# Reading a minibinder's interface with a SiaC family protein

The target is a SiaC family regulatory phosphoprotein domain-containing protein from Reichenbachiella, and the sequence used here may be one domain of it. The binding site combines a helical surface, bearing both hydrophobic and charged side chains, with neighbouring loops.

Target sequence: MEKFLSTPSHTTPYIYFNPEDELLEMKGNSTLVNAREVFGELYQALGNFKKSIYPKLQVNIQLDYFNTSTYKCLLETMIYLKEMKSAGKSIVVNWYYSMEDEDALEQGEDIAQLSGMHLNLVGV

Starting minibinder, 75 residues: NLKKLLREEAKKYGPEVDYEKIIEEAIDMLKVLFDLAGIPFDEENRPLIESQGLKLFRVLVKINQNNLERRKKQQ

The predicted pose of the binder on its target:
Amino acid sequence: MEKFLSTPSHTTPYIYFNPEDELLEMKGNSTLVNAREVFGELYQALGNFKKSIYPKLQVNIQLDYFNTSTYKCLLETMIYLKEMKSAGKSIVVNWYYSMEDEDALEQGEDIAQLSGMHLNLVGV
Amino acid sequence: NLKKLLREEAKKYGPEVDYEKIIEEAIDMLKVLFDLAGIPFDEENRPLIESQGLKLFRVLVKINQNNLERRKKQQ
């Protein structure tokens, strides 16, 4: 089953996707001018997962800061996850935000509303 | 039209951000969202387009402001 790993750098986040672990995880900072250069491969792997028999996925997102290119990709990711959940998969999304960052909480709330995907908003 | 609405909204914010670029990004992103949802991006859906466009624009402005503030602190 297709997996995906983005190794973190100054401008790219850590992304780990492995259907066998039932896990998608994102951490760090994401300031690539064109975030689709990273997220595009993730979308291909998620497309294969959507068609597969794997019944569930836990998604953990803890991005300290990110640009608008990344936000667009995150929103598209949430729409994919919403479609999978509507089709019967067990999808749980945890959006971690710093308690000191009111905007990060609001961004998670807005992503949930815009995508229709329920997010667990977890203050850290 | 949507650009005019978003330009009026932009007046509520300070001069540090390139609002025309953000307006273009918000509209492009909104069109992608409507395409993925299967909702036509047309006059029949104008109220939805305007409400979601405003929300998306505000989010993108805040992200740009937050990133600008972080770059200033790193200098």

On the target, one helical stretch presents Thr68, Tyr71, Lys72 and Leu75, and another presents Asp103, Glu106, Asp110 and Leu114. The loops contribute Asp64 through Asn67, along with Asp101.

All structures and binding outcomes here come from computational prediction, not measurement. Every mutation is in the binder, and each mutant is built from and compared with the current lead, the best design so far.

## The helical face around target Thr68 and Tyr71

Looking at Glu25 to Arg with Ile63 to Lys, the predicted binding verdict is strongly unfavorable. In the starting design, binder Glu25 hydrogen-bonds to target Thr68, while Ile63 nestles against target Phe66, Asn67, Thr68 and Tyr71. The mutant cannot be placed reliably, so its contacts are unknown. Burying a charge at position 63 is plausibly costly, but either mutation could be responsible.

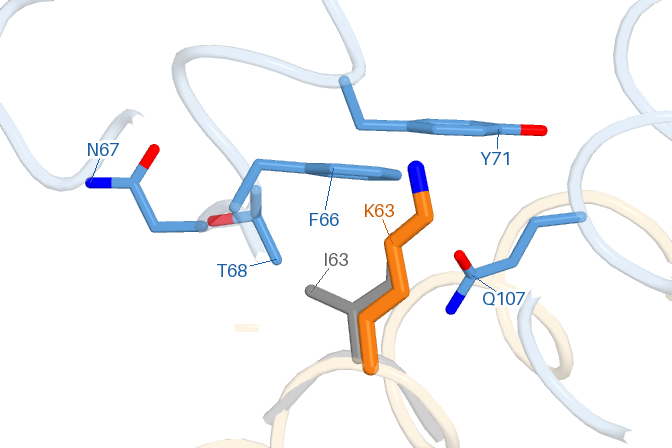
Ile63 to Lys, overlaid on the current lead's pose near target Phe66, Thr68 and Tyr71, with the old side chain gray, the new one orange and target residues blue. Here and below, any dashes link polar atoms that lie close in one sampled model; the discussion ignores those that don't recur across predictions.

It would seem that Gln52 to Val with Val59 to Gln leaves predicted affinity about where it was. Binder Gln59 keeps valine's contacts with target Tyr71 and Asp110 and adds a hydrogen bond to the latter. The shorter Val52 only grazes target Leu114, which binder Leu56 now meets, and binder Lys55 loses its packing against target Gln113. Gains and losses may cancel, and neither mutation is kept.

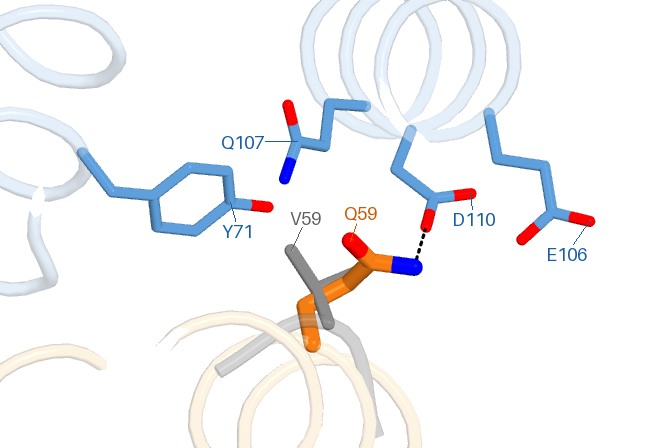
Val59 to Gln beside target Tyr71, Gln107 and Asp110.

Leu36 to Phe with Leu60 to Glu is worth a look, because it sharply impairs modelled binding. The two leucines rest against target Ile79 and Thr68, respectively, and no dependable bound arrangement emerges without them. Glutamate may resist giving up its surrounding water, or phenylalanine may be too bulky.

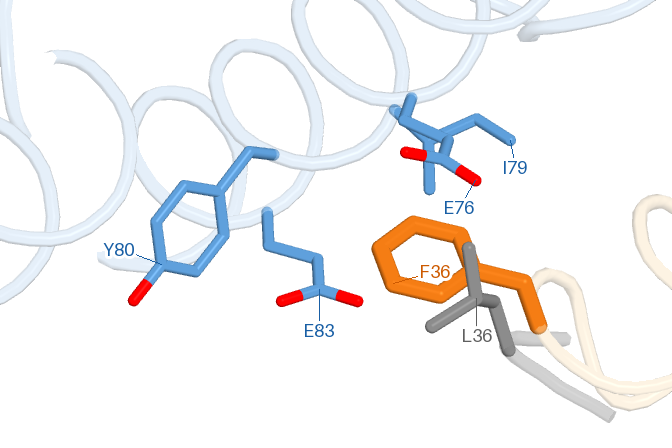
Leu36 to Phe beside target Glu76, Ile79 and Tyr80.

The short version for Lys62 to His with Ile63 to Val: much worse binding is predicted. In the current lead, Lys62 forms a salt bridge with target Glu106. The mutant's placement is uncertain, but histidine is shorter and mostly uncharged, and valine offers less surface to target Phe66 and Tyr71. Even conservative-looking swaps can be costly together.

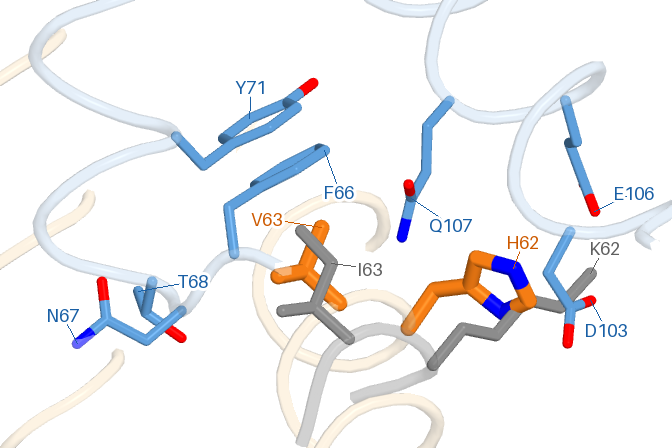
Lys62 to His and Ile63 to Val near target Phe66, Tyr71 and Glu106.

## The flanks of the helical face

Looking at Val32 to Lys with Asn67 to Gln, the computed verdict is neutral. Both original side chains only brush the target. Binder Lys32 gains a salt bridge with target Glu76 but also approaches target Arg36, whose like charge may offset the benefit. Binder Gln67 gains packing and a backbone hydrogen bond with target Tyr65. Despite these additions, the starting design remains the current lead.

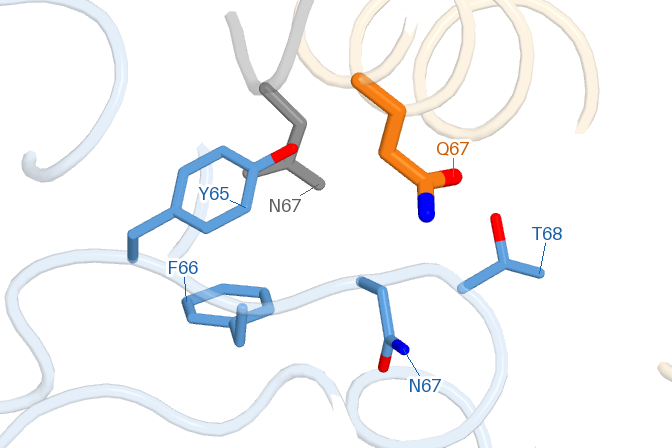
Binder Asn67 to Gln beside target Tyr65, Phe66 and Asn67.

It would seem that Leu33 to Arg with Leu36 to Phe leaves expected affinity far lower. These leucines on the binder's second helix cover target Leu75 and Ile79, a hydrophobic patch that probably suits arginine poorly. No trustworthy complex is available to inspect. Phe36 has now appeared in two poor mutants, though never alone.

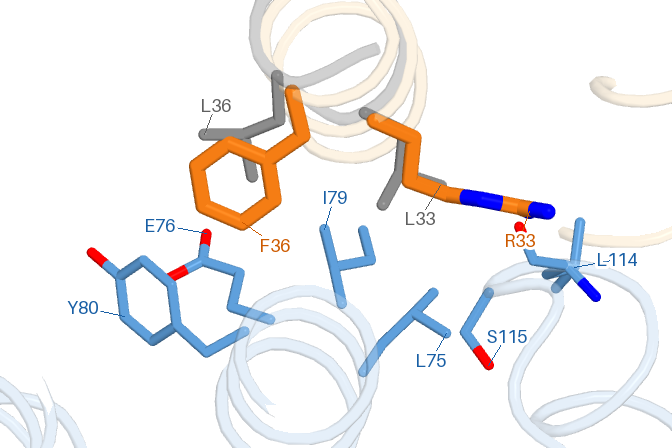
Leu33 to Arg and Leu36 to Phe, overlaid on the current lead's pose near target Leu75 and Ile79.

Glu25 to Gln with Lys55 to Met is worth a look, because it hardly moves predicted binding. Binder Gln25 loses the hydrogen bond to target Thr68. Met55 gives up lysine's salt bridge to target Asp110 and hydrogen bond to target Gln113, yet lies against both residues and nearby Leu114. Nonpolar contact may therefore substitute for those polar links. The pair is not carried forward.

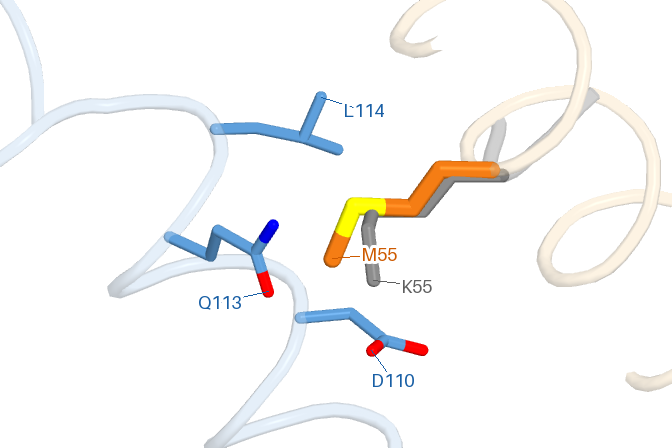
Lys55 to Met beside target Asp110, Gln113 and Leu114.

## Along the binder's third helix

The short version for Leu60 to Gln with Lys62 to Arg: worse binding is expected. The original residues meet target Thr68 and Glu106, respectively, but the mutant's contacts cannot be assigned with confidence. Since arginine retains the positive charge, suspicion falls on making position 60 polar, although arginine's different shape could also matter.

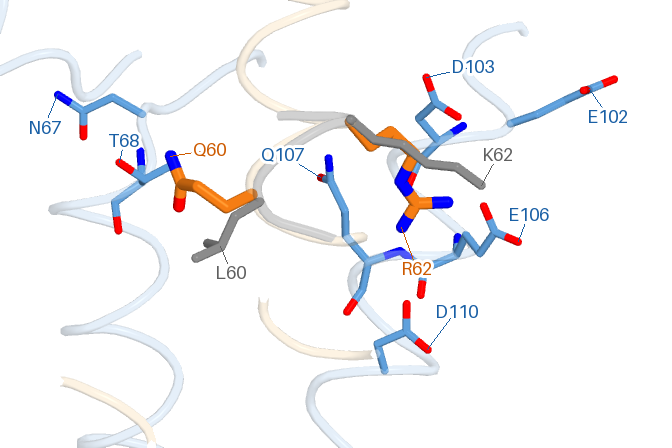
Leu60 to Gln and Lys62 to Arg, overlaid on the current lead's pose near target Thr68, Asp103 and Glu106.

Looking at Leu60 to Ile with Asn67 to Leu, the predicted verdict is favorable. Binder Ile60 stays against target Thr68, while Leu67 settles onto target Asn67, which the original side chain scarcely reached. Closer packing at the loop may outweigh the loss of binder Glu25's hydrogen bond to target Thr68. Both mutations enter the current lead.

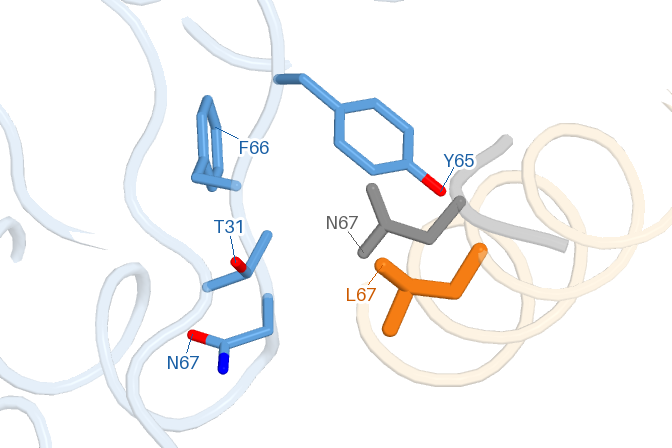
Binder Asn67 to Leu beside target Thr31, Tyr65 and Asn67.

It would seem that Lys55 to Ile with Asn66 to Lys leaves modelled affinity much higher. Binder Ile55 trades lysine's polar bonds for packing across target Asp110, Gln113 and Leu114. Position 66 exchanges a hydrogen bond to target Asp103 for a reach into the target's loops: a salt bridge with Asp101, a hydrogen bond to the Asp64 backbone and contact with Tyr65. Lysine's long stem and charged tip appear well suited there. Binder Lys62 loses a salt bridge to target Asp103, but this mutant becomes the current lead.

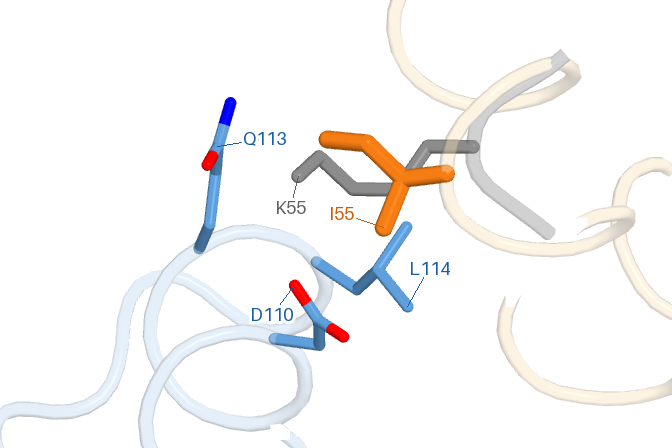
Lys55 to Ile beside target Asp110, Gln113 and Leu114.

Lys62 to Asn with Ile63 to Trp deserves a look, because it severely impairs predicted binding. Binder Asn62 cannot maintain the salt bridge to target Glu106, and Trp63 touches target Phe66 and Asn67 but loses Tyr71. Binder Lys66 and Leu67 also shed loop contacts, suggesting that the large ring disturbs how the helix sits.

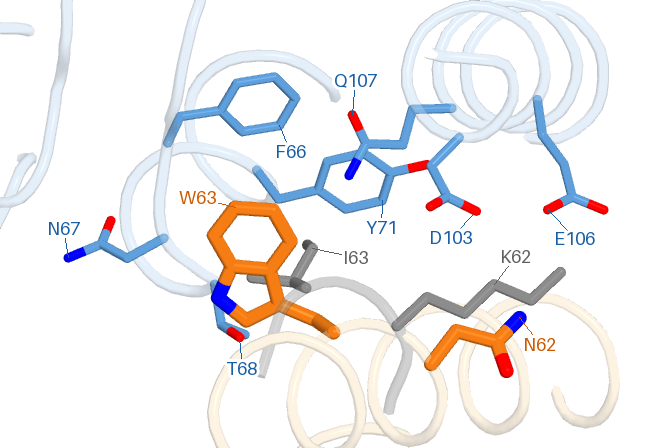
Lys62 to Asn and Ile63 to Trp near target Phe66, Tyr71 and Glu106.

The short version for Glu25 to Asp with Gln52 to Met: likely no change in computed binding. The shorter Asp25 nearly loses touch with target Thr68, while Met52 leans on target Leu114 as glutamine does. Both binder positions seem to tolerate modest changes, and the current lead stands.

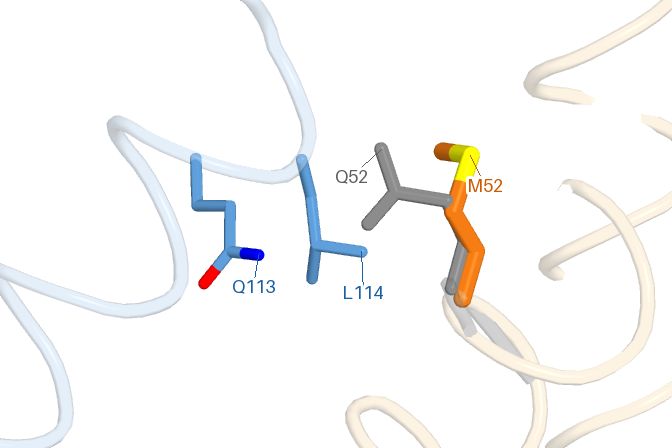
Gln52 to Met beside target Gln113 and Leu114.

## The loop around target Tyr65

Looking at Ile63 to Glu with Arg70 to Met, the modelled verdict is strongly unfavorable. Binder Glu63 hydrogen-bonds to target Tyr65 in place of isoleucine's packing, and Met70 fails to hold arginine's contact with that tyrosine. Binder Ile60 and Lys66 lose contacts too. New salt bridges from binder Arg58 to target Glu106 and Asp110 apparently cannot compensate for the disrupted centre.

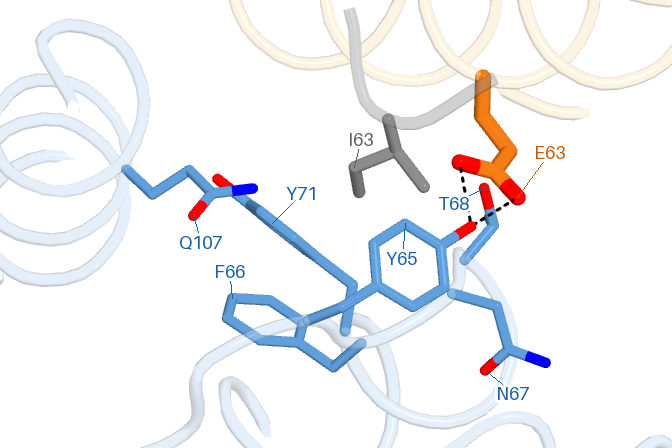
Ile63 to Glu beside target Tyr65, Phe66 and Tyr71.

It would seem that Leu67 to Asn with Arg70 to His leaves predicted affinity lower. Binder position 67 swaps packing against target Tyr65 and Asn67 for a hydrogen bond to the tyrosine, while His70 preserves contact with that ring. This fits a preference for leucine at 67, although histidine may share the blame.

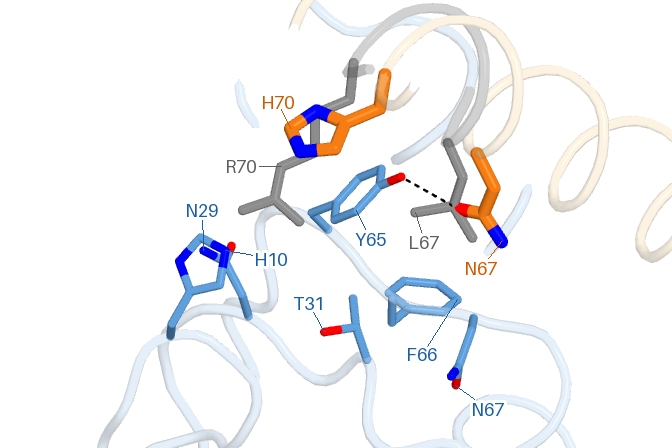
Leu67 to Asn and Arg70 to His near target His10, Tyr65 and Asn67.

Ile55 to Ala with Arg70 to Lys is worth a look, because it impairs computed binding. Binder Lys70 still meets target Tyr65, but Ala55 makes no lasting contact where isoleucine spans target Asp110, Gln113 and Leu114. Lost bulk at 55 is the simplest explanation, though the pair does not isolate it.

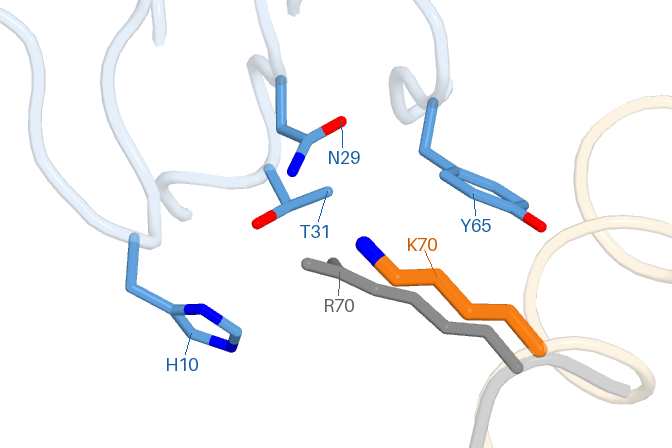
Arg70 to Lys beside target His10, Asn29, Thr31 and Tyr65.

## The surface around target Tyr71 and Leu75

The short version for Val59 to Asp with Ile60 to Phe: much better binding is predicted. Binder Asp59 retains valine's contacts, hydrogen-bonds to target Tyr71 and reaches target Gln107, despite lying near the like-charged target Asp110. Phe60 extends from target Thr68 onto Tyr71 and Lys72, plausibly filling space that isoleucine leaves open. Elsewhere, binder Lys62 regains its salt bridge with target Asp103, while binder Leu36 leaves target Ile79. Both mutations join the current lead.

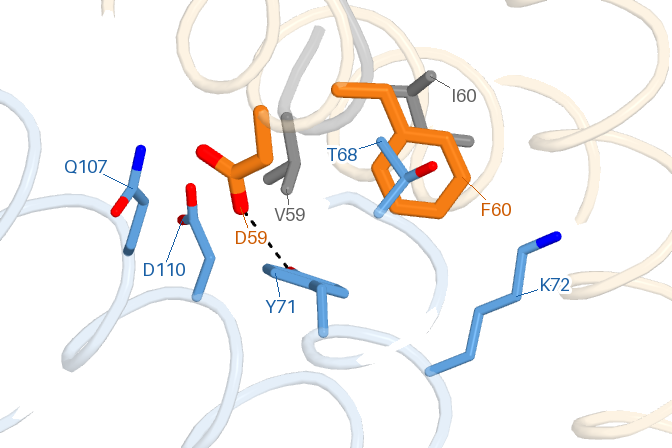
Val59 to Asp and Ile60 to Phe near target Thr68, Tyr71, Lys72 and Asp110.

Looking at Glu25 to Arg with Leu33 to Val, the predicted verdict is heavily unfavorable. In the current lead, Glu25 hydrogen-bonds to target Thr68, and Leu33 spans target Leu75 and Leu114. The mutant finds no convincing binding position. Valine may be too short to span those leucines, and arginine may be unwelcome near target Lys72.

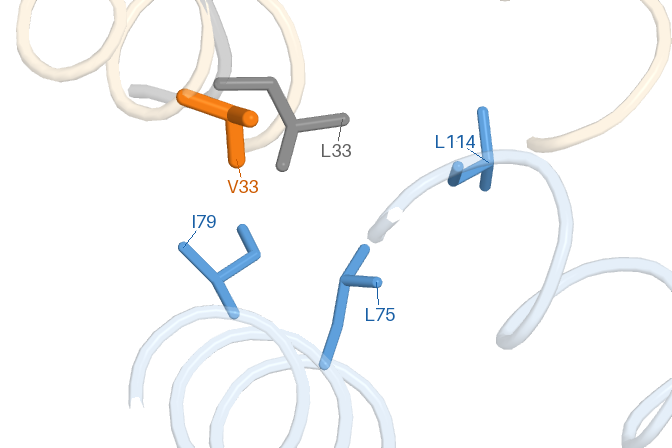
Leu33 to Val, overlaid on the current lead's pose near target Leu75, Ile79 and Leu114.

It would seem that Met29 to Leu with Asp59 to Val leaves computed affinity far lower. Binder Leu29 keeps contact with target Lys72 but loses Leu75, and Val59 cannot hydrogen-bond to target Tyr71. Binder Leu33 and Lys62 also lose some packing. The result is consistent with a useful role for Asp59, but methionine's reach may matter as much.

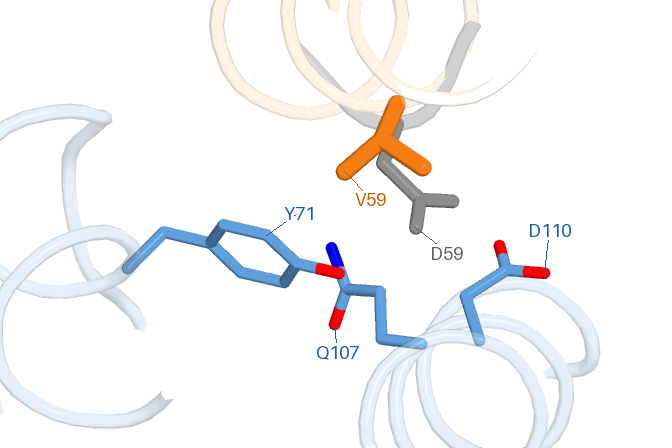
Asp59 to Val beside target Tyr71, Gln107 and Asp110.

## The interface as a whole

The best design in the series carries Lys55 to Ile, Val59 to Asp, Leu60 to Phe, Asn66 to Lys and Asn67 to Leu. It is predicted to bind far better than the start, and its interface is modelled with confidence.

Final sequence: NLKKLLREEAKKYGPEVDYEKIIEEAIDMLKVLFDLAGIPFDEENRPLIESQGLILFRDFVKINQKLLERRKKQQ

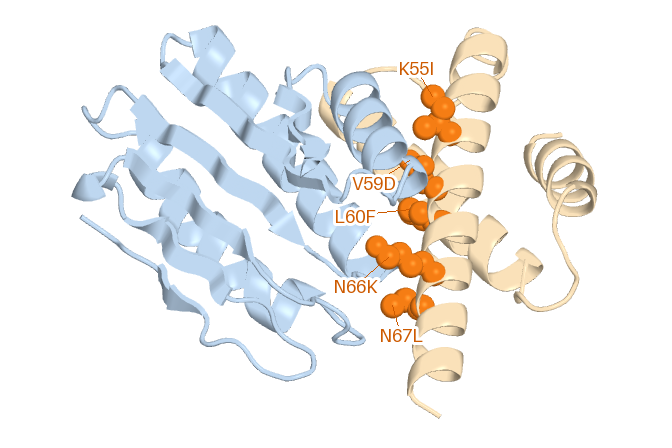
The final complex, with the target pale blue, the binder pale orange and side chains that differ from the start as orange spheres.

Because the mutations come in pairs, preferences at single positions remain inferences. At the centre, the predictions favor hydrophobic packing from binder Phe60 and Ile63 around target Thr68 and Tyr71, with binder Asp59 hydrogen-bonding to that tyrosine. Alongside, they favor nonpolar side chains with enough reach: binder Met29 and Leu33 over target Leu75, and binder Ile55 against target Leu114.

Toward the loops, the predictions favor lysines at binder positions 62 and 66, facing target Asp101, Asp103 and Glu106, with binder Leu67 and Arg70 resting on target Tyr65. Binder positions 25 and 52 accept modest changes, although both mutants with Arg25 fare badly.

The predictions argue most consistently against replacing binder Ile63, since smaller, larger and charged substitutes all accompany large losses. They also discourage polar residues at binder position 60, charged or shorter ones at 33, phenylalanine at 36, alanine at 55 and loss of the positive charge at 62. Above all, they favor designs that add hydrogen bonds and salt bridges while keeping the central packing intact.